# A nanobody against Fulvimarina acylphosphatase

This site on the acylphosphatase from Fulvimarina poses a mixed chemical problem. Charged arginines lie near a glycine-rich loop whose backbone can form hydrogen bonds, while a helix and a second loop present nonpolar side chains. A binder has to satisfy the polar groups and cover the greasy ones within one small area.

Target sequence: MAQERIRVLVHGRVQGVGFRAWTRQAAEMRRLTGWCRNRSSGAVEVLAAGASEDLRRFLADLEEGPSLAAVDRVERIDIGEDGGEDFAVLENFEIRPTA

Starting nanobody: QVQLQESGGGLVQAGDSLRLSCTTSGSTISDYVMGWFRQAPGEEREFGASIDGDDDTSYADSVKGRFTISRDNAKNTVYLQMNSLKAEDTAVYYCAALGDVSGAGPYGDTYWGQGTQVTVSS

A model of the two together, with the target as the first chain:
């Protein structure tokens, strides 16, 4: 199956509001693998892999977030070859430490 | 089932400080996003502050720098320290426990306290 990958920064009131846990559940419901984490900038960084249709719907989920969140924008960023992350190794969707 | 009890409200002067407490029973606060909301007469309930299980916090712009949310897991209690109070801070303050951390999505259970009145006179 063809897999697509995305990397985004979610900006707004997105830390301290349950956004990472909500994102993990949304990804799991759509059978996506990857991770999310808080960034010291205040954003939540999300890296996900899966079917293109599922990723498209997942990006729409991120625009909404849980009820306490107030998402200002979802910024698509390059995955790049410098990531140091290996999507092929990820078998689930996890929450990673703040970076 | 989570039950929440607020305390610490009252009448204070502008510039004063006040600490609200919210004690939970029936569950552990670290499993929830805990928050403080407030509602002035005739207005919608608005977000004030929140804290998650990792102690990451969020604040509304109107209270940033003046209010501090914190928690004590051993006492199953969340606090709102309110400094430099202003007349516009007058409201009923509600504690909330939001179940989003366990994957509740849009249907996550939200539990509310009964509210405590804070009145700030000039």
């Amino acid at each position: 199956m063809a897999q697509e990958r995305i990397r985004v920064l979610v900006h707004g009131r997105v830390q301290g509001v349950g956004f990472r846990a909500w994102t993990r559940q949304a990804a799991e419901m759509r059978r996506l693998t990857g991770w999310c984490r808080n960034r010291s900038s205040g954003a939540v960084e999300v890296l996900a892999a899966g079917a293109s249709e599922d990723l498209r719907r997942f990006l729409a989920d991120l625009e909404e977030g849980p009820s306490l969140a107030a998402v200002d924008r979802v910024e698509r960023i390059d995955i790049g070859e410098d990531g140091g992350e290996d999507f092929a190794v990820l078998e689930n969707f996890e929450i990673r430490p703040t970076a | 089932q989570v039950q929440l009890q607020e305390s610490g409200g009252g009448l204070v002067q502008a510039g004063d400080s006040l600490r609200l407490s919210c004690t939970t029973s029936g569950s552990t606060i670290s499993d929830y996003v805990m928050g403080w909301f407030r509602q002035a007469p005739g207005e919608e309930r608005e977000f004030g502050a929140s804290i998650d299980g990792d102690d990451d916090t969020s604040y509304a712009d109107s209270v940033k720098g003046r209010f501090t949310i914190s928690r004590d897991n051993a006492k199953n209690t969340v606090y709102l320290q309110m400094n430099s109070l202003k007349a516009e801070d007058t409201a009923v303050y509600y504690c909330a426990a939001l179940g989003d951390v366990s994957g509740a999505g849009p249907y996550g259970d939200t539990y509310w306290g009964q509210g405590t009145q804070v009145t700030v006179s000039s």

All structures and effects here were computed, not measured, and came from comparing predicted interfaces. Numbering is sequential along each chain, with no antibody scheme. Each design made substitutions in the incumbent, the best nanobody so far, and was compared with it.

## The edge of CDR2 and the CDR3 loop

The first design changed S to A at position 58 in CDR2 and G to E at position 108 in CDR3. The serine had rested against target R13, and the glycine had no consistent partner. The pair gave a predicted gain and became the incumbent. A58 still lay against R13 and E108 found no stable contact, so the contacts did not explain the gain, and neither substitution could be credited alone.

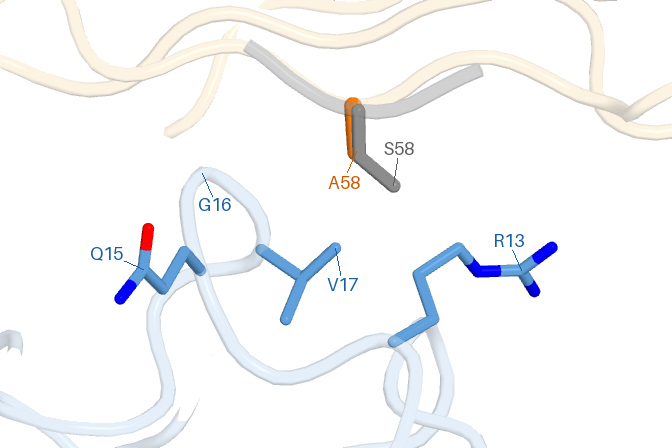
S to A at position 58 near target R13 and G16, with the old side chain gray, the new one orange and target residues blue. These views use one predicted model apiece and draw its polar contacts as dashes; only those that persist from model to model count as bonds in the text.

In CDR3, L to K at position 98 replaced a leucine that packed against target L68. The modelled interaction was about unchanged, and the incumbent stayed. Lysine kept the L68 contact, probably through its long hydrocarbon stem, and added a hydrogen bond to target S67.

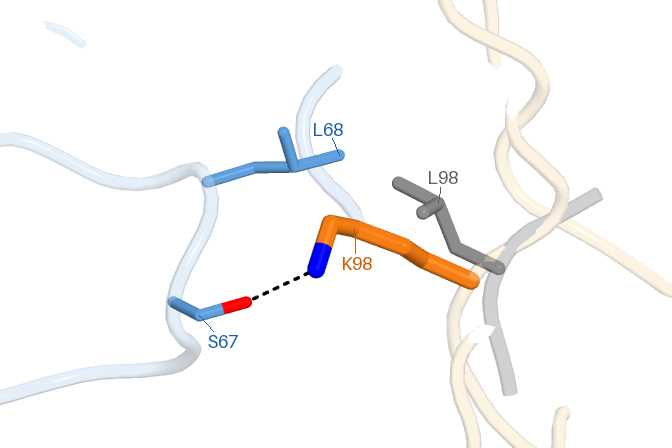
L to K at position 98, with target S67 and L68.

Next came I to V at position 51 with D to N at position 100, where the old residues only grazed target G16 and S67, respectively. The pair was predicted to be harmless but no improvement, and was not kept. V51 still grazed G16, and N100 brushed target A21 and W22, so little contact was lost or made.

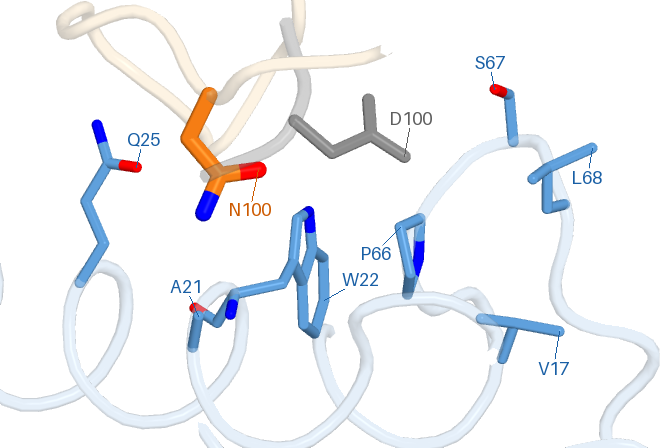
D to N at position 100, with target A21, W22 and S67.

## CDR2 against the glycine-rich loop and R20

S to R at position 50 removed a serine that hydrogen-bonded to the backbone of target G16. The design was far less likely to bind, by the model, and had no reliable pose. A serine that reaches the target backbone probably sits in a space too tight for arginine.

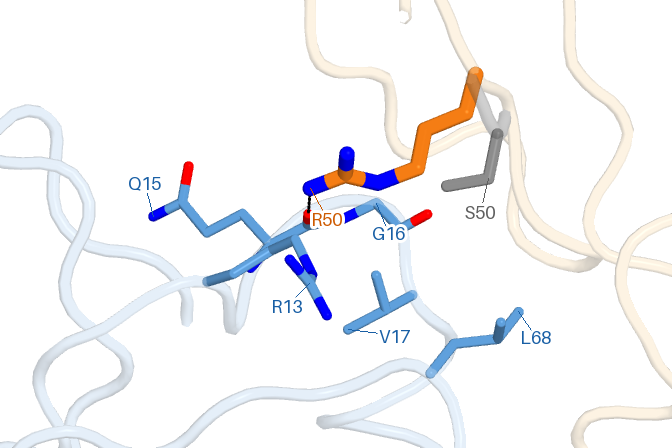
S to R at position 50, with target R13, G16, V17 and L68.

Another design paired D to G at position 52 with G to K at position 103 in CDR3. The aspartate had packed on target G16 and formed a salt bridge with target R20, while the glycine skimmed target Q25. The result was a predicted loss. G52 hardly reached G16, though K103 made a backbone hydrogen bond to Q25. Binder D56 gained packing and a hydrogen bond at G16, and binder Y107 met target P66. The missing salt bridge was a plausible cause, but the two substitutions were not separated.

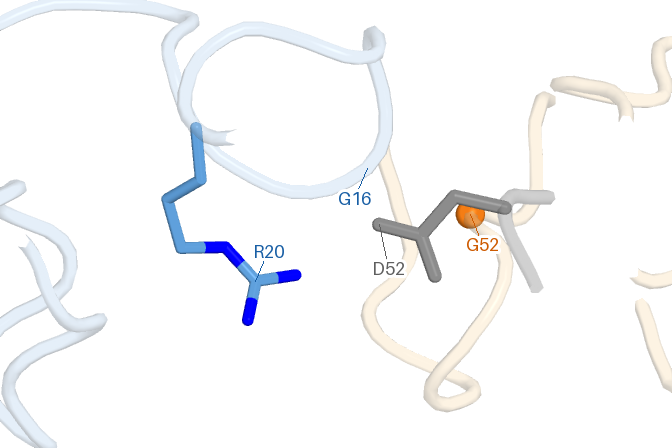
D to G at position 52, with target G16 and R20.

T to H at position 57 altered a residue in only glancing contact with target Q15 and G16. This design was predicted to bind more weakly. Histidine made the same faint contacts, which left the loss unexplained.

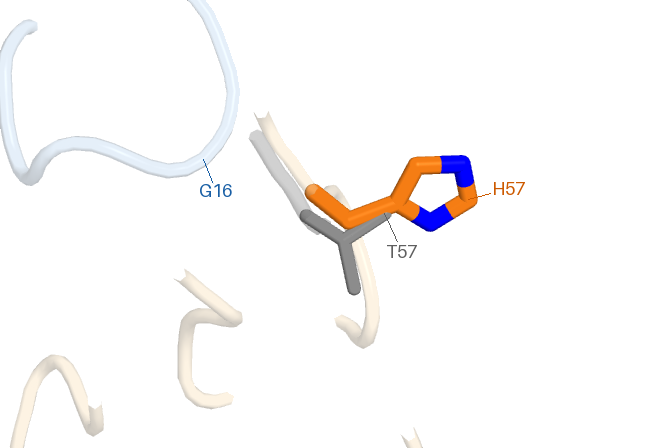
T to H at position 57, with target G16.

D to H at position 52 was combined with D to H at position 100, replacing one aspartate paired with target R20 and another that brushed target S67. The modelled interaction got much weaker, and no trustworthy pose emerged. Histidine is bulkier and lacks the negative charge, so position 52 was the likelier culprit, although position 100 could have contributed.

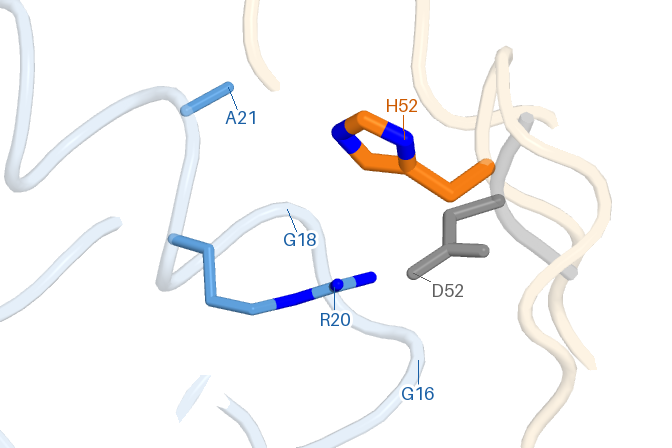
D to H at position 52, with target G16, G18 and R20.

S to P at position 50 came with D to E at position 56. The serine had bonded to the target G16 backbone, and the aspartate had engaged target R20 and N38. A large predicted loss followed, with no dependable pose. Proline has no hydroxyl to offer, and glutamate carries its charge one carbon farther out; either could have spoiled the fit.

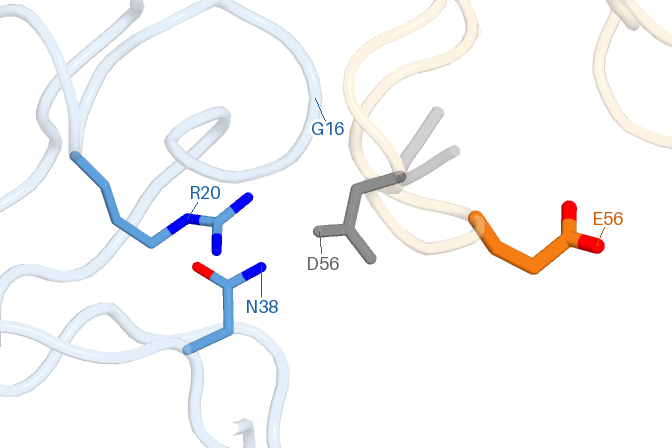
D to E at position 56, laid onto the earlier design's pose, with target G16, R20 and N38.

## CDR3 beside the target helix

D to F at position 100 replaced the aspartate that only just reached target S67. This design was predicted to bind more tightly and became the incumbent. The ring packed against target G18, W22 and P66, and binder E108 now lay against target S67, hydrogen-bonding to its side chain and backbone. The phenylalanine probably covered a nonpolar patch that aspartate had left unused.

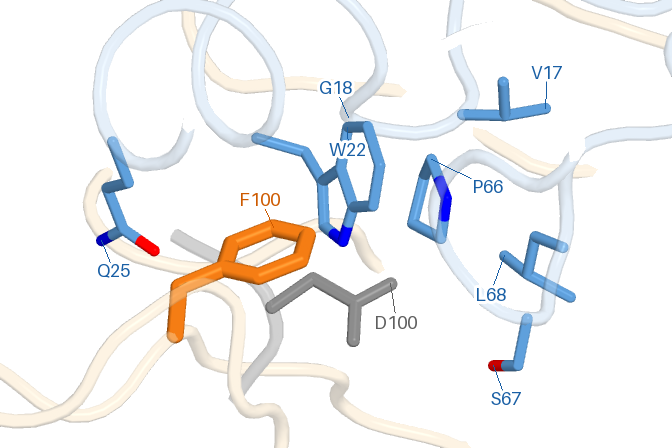
D to F at position 100, with target G18, W22, P66 and S67.

## Positions 50 and 52 in CDR2

S to L at position 50 put a hydrocarbon in place of the hydroxyl bonded to target G16. It was predicted to be very harmful, and the model could not place the binder with confidence. An uncharged replacement thus fared badly too, suggesting that bulk or the lost hydrogen bond was the problem.

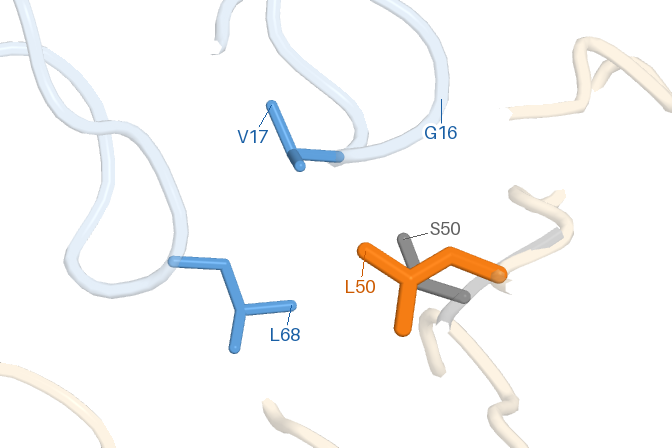
S to L at position 50, with target G16, V17 and L68.

S to R at position 50 was then repeated with binder F100 present, again removing the bond to target G16. The predicted loss was large and the pose unresolved. Better packing in CDR3 apparently could not compensate.

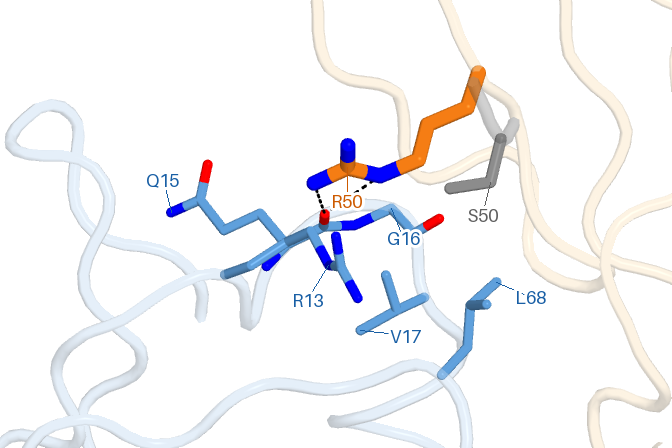
S to R at position 50, with target R13, G16, V17 and L68.

D to Q at position 52 replaced, on its own, the residue that packed on target G16 and paired with target R20. Binding was predicted to be much weaker. Glutamine barely reached target G18 and R20, and binder F47 lost its packing on target L68, though binder F100 gained target A21. This suggested that the position needed aspartate's charge, its short length, or both.

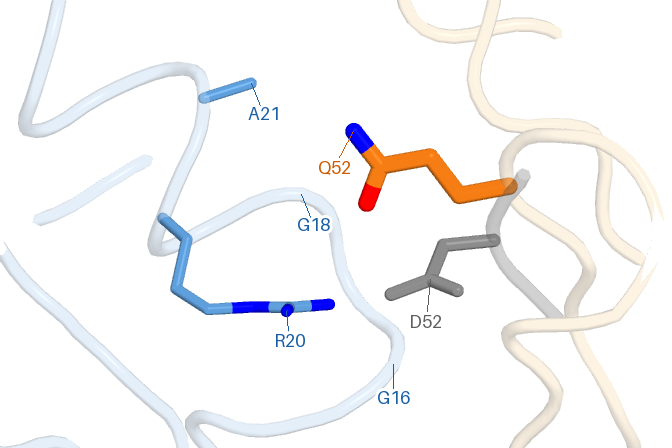
D to Q at position 52, with target G16, G18 and R20.

## Around target L68

L to E at position 98 exchanged the leucine lying on target L68 for an acid. The modelled interaction got weaker. Like lysine, glutamate retained L68 and hydrogen-bonded to target S67; binder V33 also packed on L68, and binder F100 on target A21. These contacts did not explain why lysine was tolerated and glutamate was not. One possibility was repulsion from binder E108, also at S67.

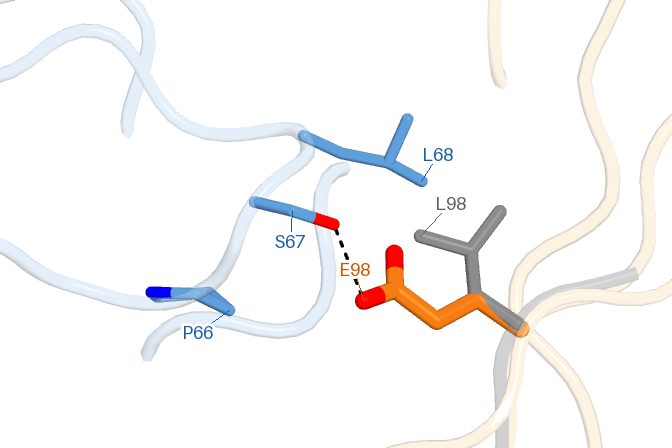
L to E at position 98, with target P66, S67 and L68.

D to Q at position 52 was next joined by L to F at position 98, changing the partners of target G16 and R20 and of target L68, respectively. The design was much less likely to bind, by the model. Q52 packed on G16 and bonded to the target G18 backbone but made no salt bridge, while F98 kept L68. Binder D56 gained contacts with G16 and binder F100 with target A21, but binder E108 lost its packing on target S67. Q52 alone had already caused a large predicted loss, so F98 could not be judged.

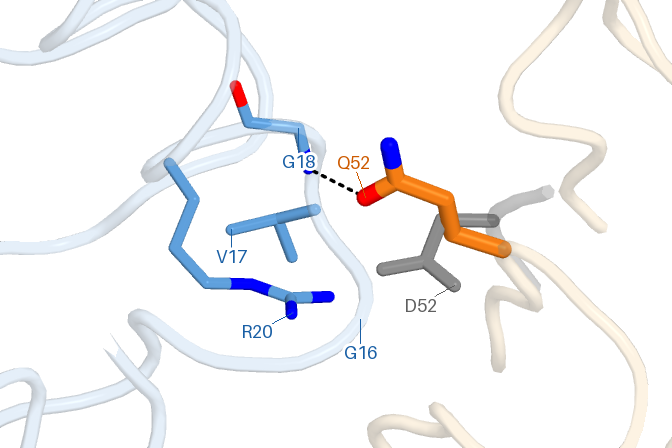
D to Q at position 52, with target G16, G18 and R20.

L to I at position 98 swapped the leucine against target L68 for its isomer. The substitution was predicted to be helpful, and this design became the incumbent. Isoleucine still packed on L68, and binder F100 gained target A21, but that contact had also appeared in weaker designs. Branching closer to the backbone may have improved the fit or steadied CDR3.

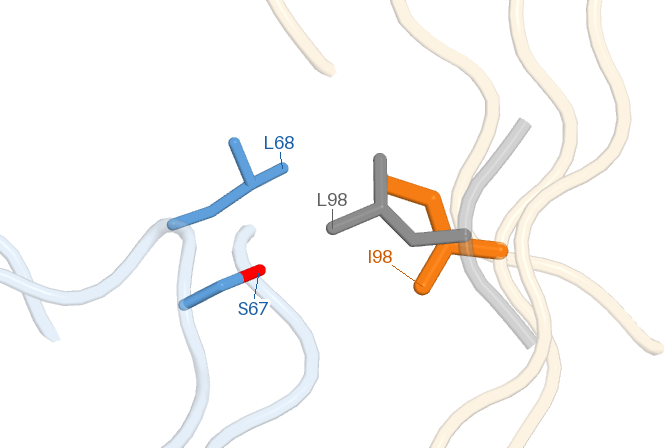
L to I at position 98, with target S67 and L68.

## The polar contacts of CDR2

S to P at position 50 and D to F at position 56 replaced the residues bonded to target G16 and to target R20 and N38. The outcome was a large predicted loss. P50 only skimmed target G16, V17 and L68, while F56 lay against target N38 and T98. Nonpolar contact probably could not repay two hydrogen bonds and a salt bridge, though each substitution's share was unknown.

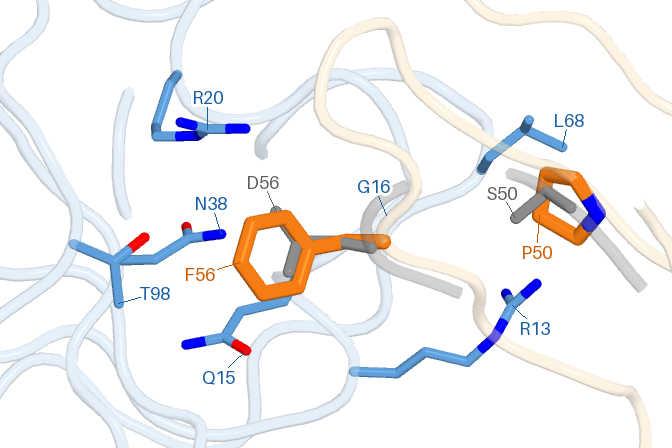
S to P at position 50 and D to F at position 56, with target G16, R20, N38 and T98.

## CDR3 near W22 and Q25

F to D at position 100 restored the original aspartate where the ring had covered target G18, A21, W22 and P66. The design was predicted to bind more weakly. Aspartate touched and hydrogen-bonded to target Q25 instead, apparently a poor trade for the buried nonpolar surface.

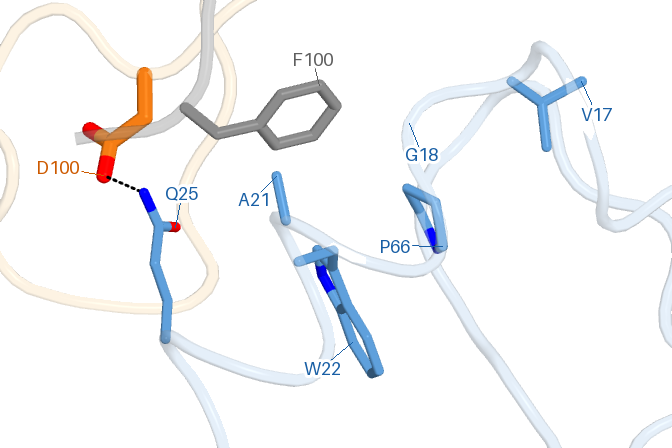
F to D at position 100, with target G18, W22, Q25 and P66.

V to T at position 101 came with S to N at position 102. The valine had made a backbone hydrogen bond to target Q25, which the serine merely grazed. Predicted binding held about level, and the incumbent stayed. Both new residues only brushed Q25, suggesting that the lost bond mattered little.

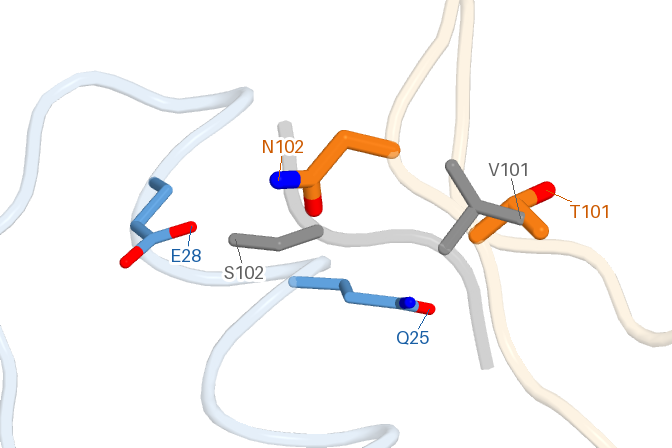
V to T at position 101 and S to N at position 102, with target Q25 and E28.

## What the site asks of a binder

The best design carried A58, I98, F100 and E108. It was far more likely to bind than the start, by the model, and its interface was predicted with confidence.

Final nanobody: QVQLQESGGGLVQAGDSLRLSCTTSGSTISDYVMGWFRQAPGEEREFGASIDGDDDTAYADSVKGRFTISRDNAKNTVYLQMNSLKAEDTAVYYCAAIGFVSGAGPYEDTYWGQGTQVTVSS

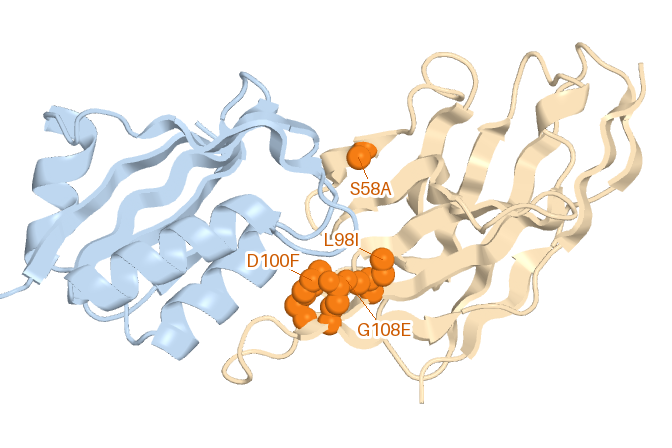
The final complex, with the target pale blue, the binder pale orange and side chains that differ from the start as orange spheres.

On the polar side, the predictions favored a small hydrogen-bonding serine at binder position 50, facing the target G16 backbone, and aspartate at position 52, facing target R20. Binder D54 and D56 completed the acidic cluster around R20, although D54 was never varied and D56 changed only alongside position 50.

On the nonpolar side, they favored phenylalanine at position 100, over target G18, A21, W22 and P66, and isoleucine at position 98, against target L68. Binder F37 and F47 also covered L68, and binder P106 lay on target W22, A26 and M29, but these went untested. A58 and E108 were favored only as a pair.

The predictions argued against bulky residues at position 50, loss of the aspartate at 52, histidine at 57, and acids at 98 or 100. At those two CDR3 positions, well-fitted nonpolar packing was favored over an extra hydrogen bond.